# Design review of a minibinder against a Pseudomonas DUF1652 protein

The target was a DUF1652 domain-containing protein from Pseudomonas.

Target sequence: MFLSALELRNIIESSFLPKRCECTLSPDLSMTVKIYADGQTDQLDLMVTGIDASGLNGCREINELIAQLRSRQRHVEVEPPSMLGKAL

Starting binder sequence: SSLDEEVGELLREMAKASGNFRELAEAMERNGRLTRVDRIFAKTLAERLKRETAGDPEVAGIAERAKEILEALQ

In silico complex, binder last:
């Protein structure tokens, strides 16, 4: 991977400030992004897993990922989705 | 707008020294400005370039100019 794991995590996490974002990268280059609710809480607004980080080497790819995450953020799905059928 | 023109020119110059800045130069040409994500990415690359240039004064000057421009984009 062109970027170090720390560099990639910093770029993604900083892109969501002031919201707290936690980015975790697995050895197989599978990435998980957790975006927390406003305030000092461990409540998640969004958790996305299985992101393929192997191609995240340039600003175009990273911009596209951030845009997708922000789109999903507007359509919040809390893990685990045991609340099927609820409007919220 | 003169700062935006300076950013574009500097990014093209940076792209010659490090291909990693080419994509940023293209983003600037495409949008007339850098997104926040682009600026964070550029800062990360400038910091890497600074580390890589510790023993090369010519390239170190390029990294310092990149840092100055990124600070001006605030």
């Amino acid at each position: 991977m062109f970027l170090s794991a720390l560099e990639l995590r910093n770029i993604i996490e900083s892109s969501f400030l002031p919201k707290r974002c936690e980015c975790t990268l697995s050895p197989d280059l599978s990435m998980t992004v957790k975006i927390y609710a406003d305030g000092q809480t461990d409540q998640l607004d969004l958790m996305v897993t299985g992101i393929d980080a192997s191609g995240l080497n340039g600003c175009r790819e990273i911009n596209e990922l951030i845009a997708q995450l922000r789109s999903r953020q507007r359509h919040v799905e809390v893990e685990p989705p045991s609340m099927l059928g609820k409007a919220l | 707008s003169s700062l935006d023109e300076e950013v574009g020119e500097l990014l093209r110059e940076m792209a010659k020294a490090s291909g990693n800045f080419r994509e940023l130069a293209e983003a600037m040409e495409r949008n007339g400005r850098l997104t926040r994500v682009d600026r964070i990415f550029a800062k990360t690359l400038a910091e890497r370039l600074k580390r890589e240039t510790a023993g090369d004064p010519e390239v170190a000057g390029i990294a310092e100019r990149a840092k100055e421009i990124l600070e001006a984009l605030q």

Every structure and binding effect described here was predicted by computation, not measured.

## Helix 2 and the following loop

The first candidate, N20D+T35N, came out ahead of the starting design in the prediction. In binder helix 2, N20 had rested against target F2, whereas the negatively charged D20 lay against target M1. In the binder's loop, N35 preserved the hydrogen bond that T35 had made to target N63, and elsewhere binder E23 gained a salt bridge to target R60. That charge pair may have helped, but neither change was tried alone. Both were carried forward, making this the parent, the best design so far and the basis for the next comparison.

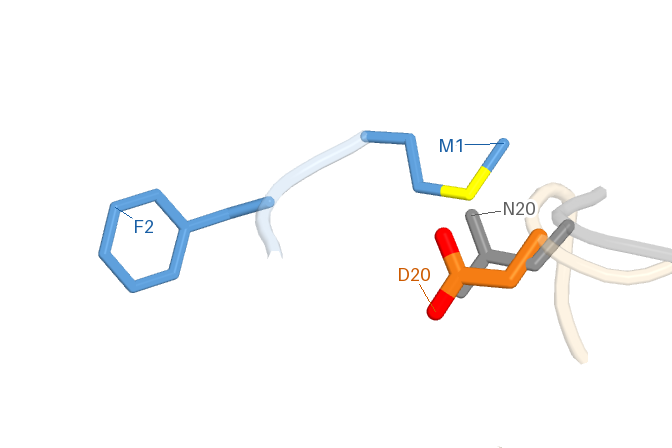
N20D is shown with target M1 and F2, with the old side chain in gray, the new one in orange and target residues in blue. Here and below, any dashes link polar atoms that lie close in one sampled model; the text follows the consensus of the predictions, so the two can differ.

L24F+N35L was predicted to bind far more weakly than the parent. Binder L24, in helix 2, had touched target C59, and loop residue N35 had hydrogen-bonded to target N63. The candidate could not be placed reliably on the target, so its own contacts were unknown. The phenylalanine ring may have been too bulky, and a leucine side chain could not have supplied the loop's hydrogen bond.

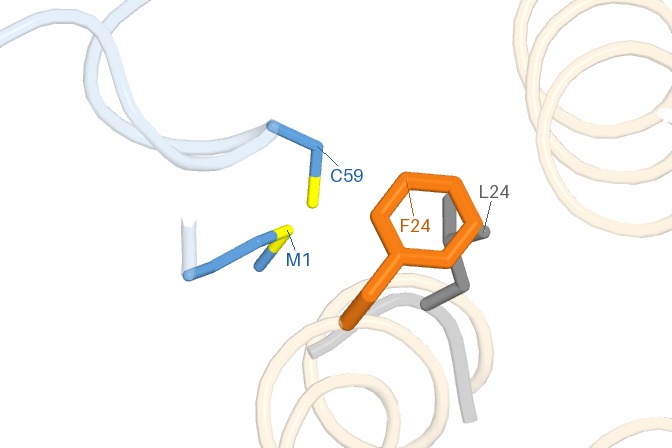
L24F is shown laid onto the parent's pose, near target M1 and C59.

## Contacts with the target backbone

E23T+R48Y gave a large predicted loss. In the parent, E23 of helix 2 hydrogen-bonded to the backbone of target C59 and paired with target R60. Binder R48, in helix 3, hydrogen-bonded to the backbone of target F2 and formed a salt bridge with target E7. No dependable model of the new complex emerged. Each change removed a charge complementary to the target, a plausible cost, though their shares could not be separated.

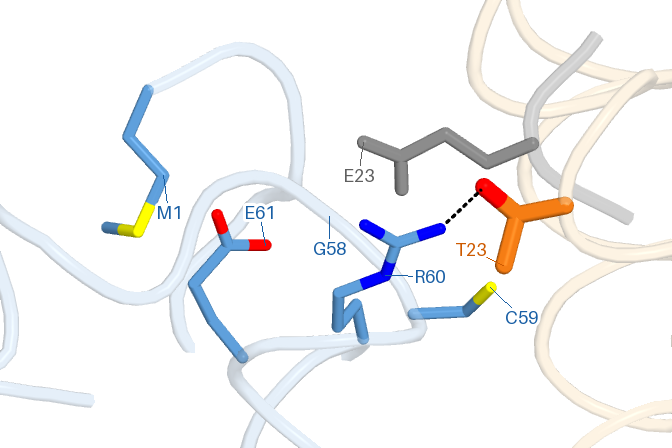
E23T is shown with target M1, G58, C59, R60 and E61.

R36Y+R48Y came out far behind in the prediction. Binder R36, at the start of helix 3, had hydrogen-bonded to the backbone of target S14 and L17, while binder R48 had engaged target F2 and E7. The candidate's binding position was uncertain. Arginine offers backbone carbonyls hydrogen-bond donors at the end of a flexible chain, which a stiff tyrosine probably could not imitate.

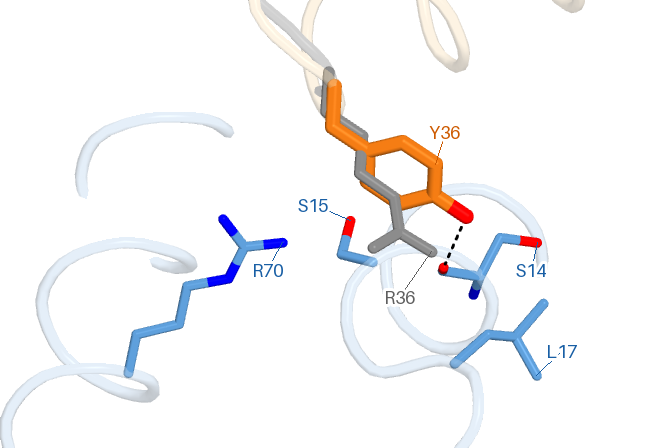
R36Y is shown with target S14, S15, L17 and R70.

R36S+T44L was predicted to bind worse, and the parent stayed in place. Midway along binder helix 3, T44 had lain against target E7 and I11 and hydrogen-bonded to target N10. Leucine lacked the hydroxyl for that bond, and serine was probably too short to reach the target backbone as R36 had. These explanations rested on the parent alone, because the candidate had no trustworthy bound structure.

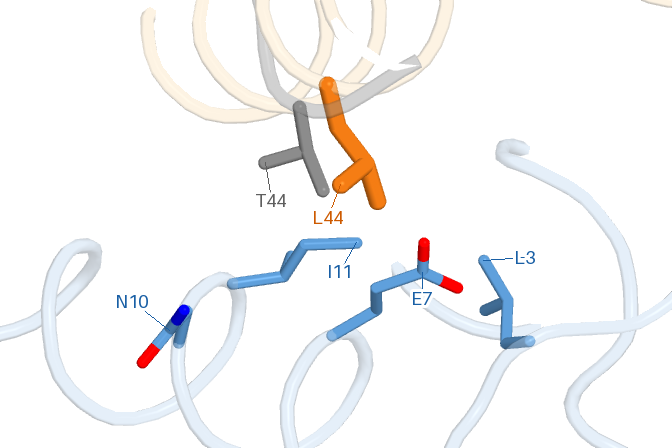
T44L is shown with target L3, E7, N10 and I11.

## The start of helix 3 and its surroundings

D38N+K67I was predicted to bind much more tightly. In binder helix 3, D38 had hydrogen-bonded to target N63; N38 kept that bond and also settled against target C59. Position 67, in binder helix 4, had no lasting contact with the target before or after. Elsewhere, binder E23 gained contact with target G58 but lost its salt bridge to R60, and binder R36 came near the like-charged target R70. A neutral amide is cheaper to bury than a carboxylate, which made D38N the likelier contributor, although an indirect effect of K67I could not be excluded. Both changes entered the parent.

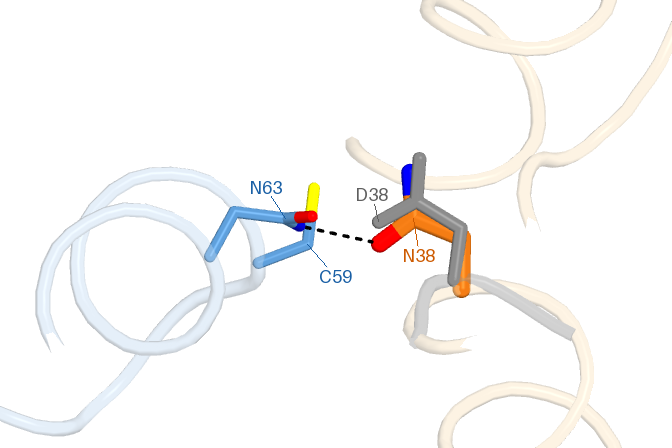
D38N is shown with target C59 and N63.

N38L, on its own, was predicted to be strongly deleterious. The binder's leucine still touched target C59 and N63, but the hydrogen bond to N63 was gone, and neighboring binder V37 lost its contact with that residue. Because leucine resembles asparagine in shape, the result suggested that this site needed a polar partner for the target's amide as well as a side chain to fill the space.

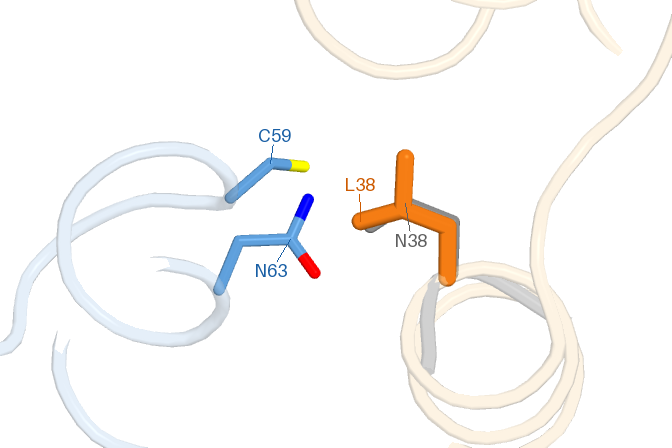
N38L is shown with target C59 and N63.

With R36S+V37A, the predicted loss was large. In the parent, R36 reached the backbone of target S14 and L17, and V37 sat against target N63 and I66. Shortening these adjacent helix 3 residues probably sacrificed hydrogen bonding and nonpolar contact together, but the modelled complex was too uncertain to show it.

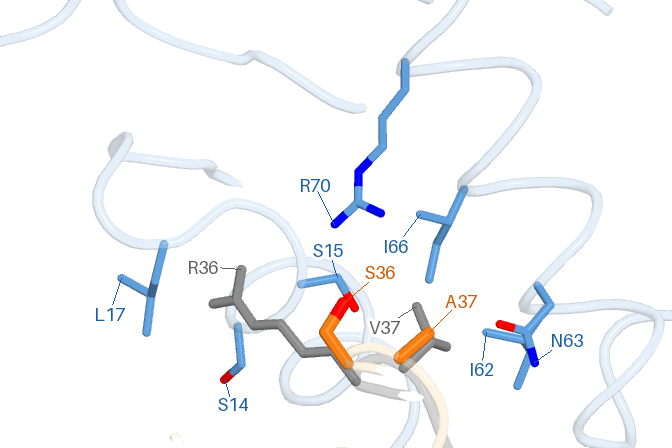
V37A and R36S are shown with target residues including S14, L17, N63 and I66.

E9R+N38E came out behind the parent in the prediction. Position 9, in binder helix 1, made no stable target contact in either form. Binder E38 retained the contact with target C59 and the hydrogen bond to N63. However, binder N35 and T44 lost their hydrogen bonds to target N63 and N10, respectively, and binder E23 lost contact with target G58. A longer, charged residue at 38 may have disturbed the surrounding fit, though E9R could also have contributed.

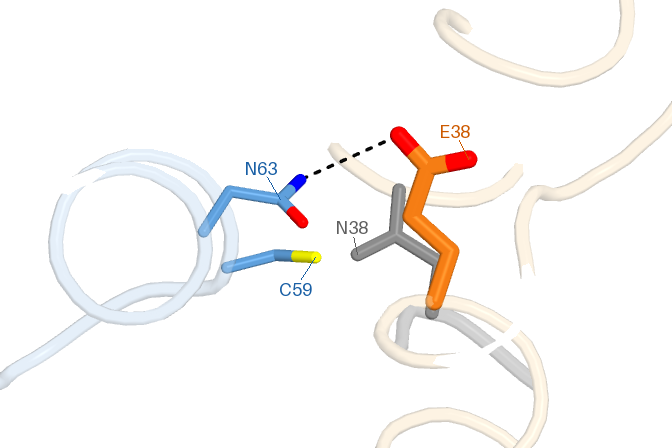
N38E is shown with target C59 and N63.

N31E was predicted to be neutral and was not kept. Neither asparagine nor glutamate at this position in binder helix 2 engaged the target consistently, which probably explained why the added charge mattered so little.

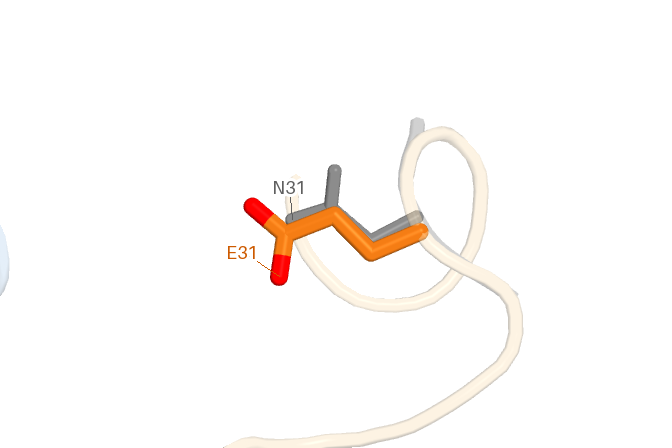
N31E is shown with no target residue close enough to be drawn.

N35P+N38I was predicted to bind far worse. The parent's N35 and N38 each hydrogen-bonded to target N63. After the changes, P35 had no regular target contact, and I38 simply leaned on target C59 and N63. Binder E23 also lost its contact with target G58 and its bonds to the backbone of C59 and R60, while binder R36 gained a backbone bond to target S15. Depriving N63 of these polar partners was a likely cause, and proline may also have reshaped the loop.

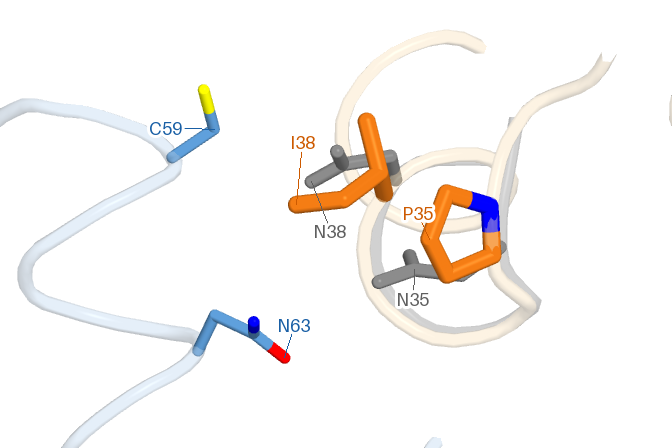
N38I and N35P are shown with target C59 and N63.

## Along the binding face of helix 3

R51N left predicted binding about the same and was not adopted. Binder R51, toward the far end of helix 3, had formed a salt bridge with target E7, whereas N51 made no persistent contact. The bridge appeared dispensable, perhaps because binder R48 already paired with the same glutamate.

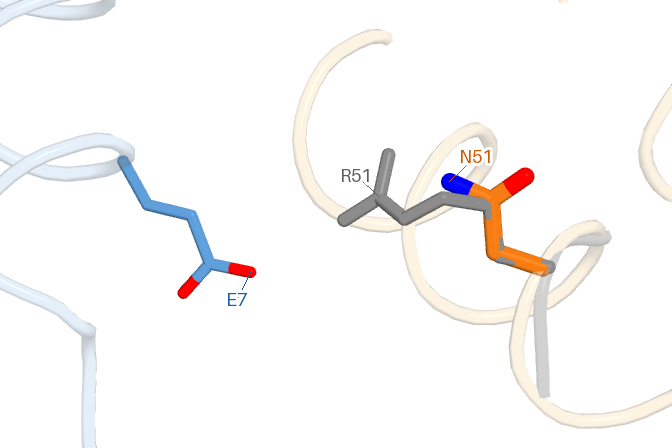
R51N is shown with target E7.

D20M+V37Y fell far behind in the prediction. Binder D20 had no settled contact in this parent, and M20 reached target F2. At binder position 37, tyrosine kept valine's contact with target I66, exchanged N63 for S15 and hydrogen-bonded to R70. Binder R36 also gained contacts with target S15, while binder R48 stopped packing against target E7. The new contacts did not readily explain the loss. The large ring may have fitted poorly where valine had sat, but neither change was isolated.

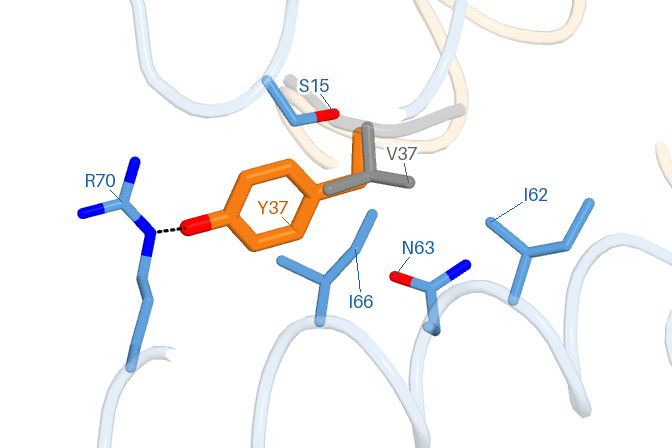
V37Y is shown with target S15, I62, N63, I66 and R70.

F41I brought a predicted gain and was carried into the parent. In the middle of binder helix 3, F41 had contacted target L3, I11, G58, C59 and I62. Isoleucine retained I11, C59 and I62, gave up L3 and G58, and picked up M1. Binder R36 added a backbone hydrogen bond to target S15, and binder T44 lost its bond to target N10. The smaller, branched side chain may have let the helix sit more comfortably on this largely nonpolar patch.

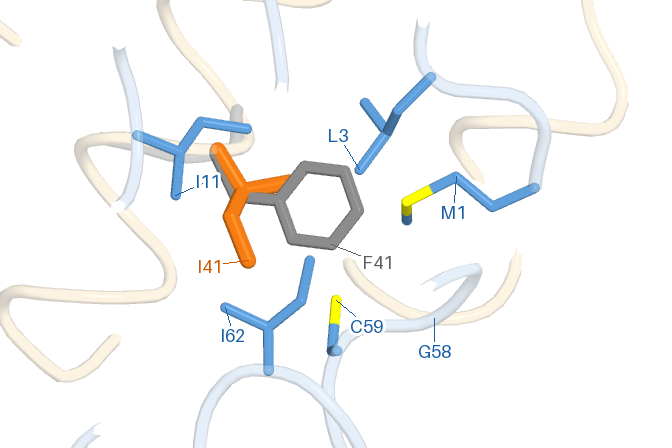
F41I is shown with target M1, L3, I11, G58, C59 and I62.

R51N, tried on the parent containing I41, made no appreciable difference to predicted binding. Here binder R51 only grazed target E7, and N51 had no sustained contact, so there was apparently little to lose. The parent kept its arginine.

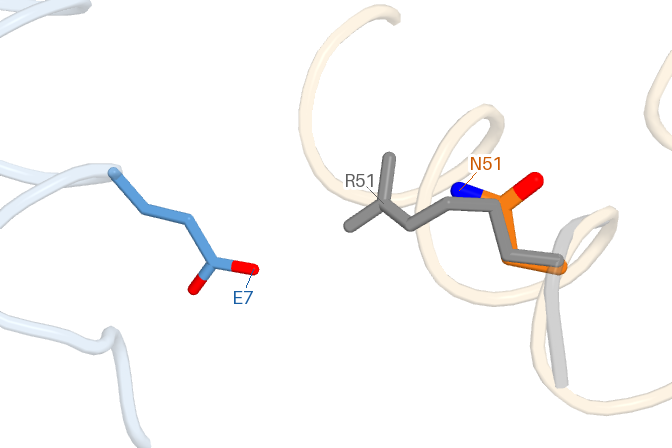
R51N is shown beside target E7.

N38L, made on this same parent, was predicted to bind more weakly. The binder's leucine remained against target C59 but lost the interaction with target N63. The penalty was smaller than it had been alongside F41, yet it again pointed to the value of a hydrogen bond at position 38.

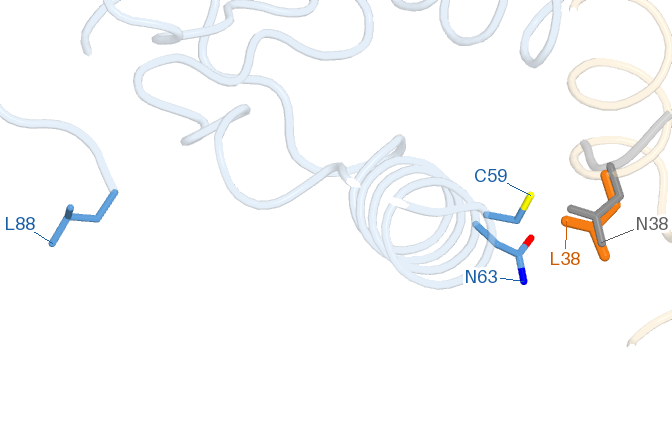
N38L is shown with target C59, N63 and L88.

V37T+I40T was predicted to be deleterious and was set aside. Binder T37 kept valine's contacts with target N63 and I66. Binder I40 had spanned target I11, S14 and S15, whereas the shorter T40 reached only I11. Reduced packing and the cost of burying hydroxyl groups were both plausible reasons, and the loss could not be assigned to either change.

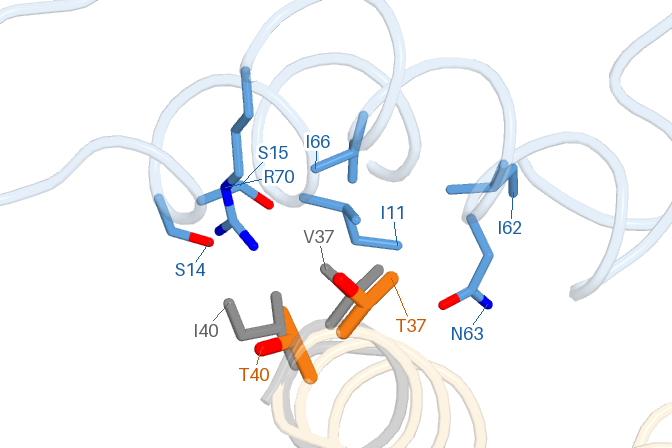
V37T and I40T are shown with target residues including I11, S14, S15, N63 and I66.

## The interface as a whole

The best design in the series was the candidate that introduced F41I. It differed from the start by N20D+T35N+D38N+F41I+K67I, was predicted to bind much more tightly, and had a confidently modelled interface.

Its sequence: SSLDEEVGELLREMAKASGDFRELAEAMERNGRLNRVNRIIAKTLAERLKRETAGDPEVAGIAERAIEILEALQ

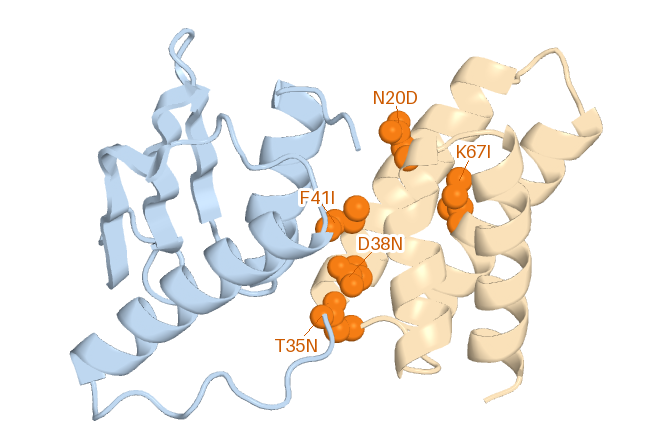
The whole final complex is shown with the target in pale blue, the binder in pale orange and the side chains that differ from the start as orange spheres.

The predictions favored a nonpolar face of moderately sized side chains on binder helix 3. There, V37 met target N63 and I66, I40 met target I11, S14 and S15, and I41 met target M1, I11, C59 and I62. Isoleucine was preferred to phenylalanine at 41 in a direct comparison. Binder L24, T44 and L45 extended the packing to target C59, I11 and M1, respectively.

Around that face, the predictions favored specific polar partners. The best supported was a small, neutral amide at binder position 38, which joined binder N35 in hydrogen bonding to target N63. Binder R36 and R48 reached the target backbone on either side of the nonpolar patch, with R48 also pairing with target E7. From helix 2, E23 bonded to the backbone of target C59 and R60, and D20 to that of target F2. Apart from position 38, these polar sites were changed only in pairs, so their individual importance remained an inference. Binder positions 31 and 51 tolerated the changes tried.

The predictions argued most directly against leucine at binder position 38. They also disfavored combinations that put isoleucine or glutamate there, removed hydrogen bonding at 35, replaced E23, R36 or R48, or made the side chains at 37 and 40 polar. Pairs that shrank or enlarged V37 fared poorly in the prediction too, even when the larger residue made new contacts.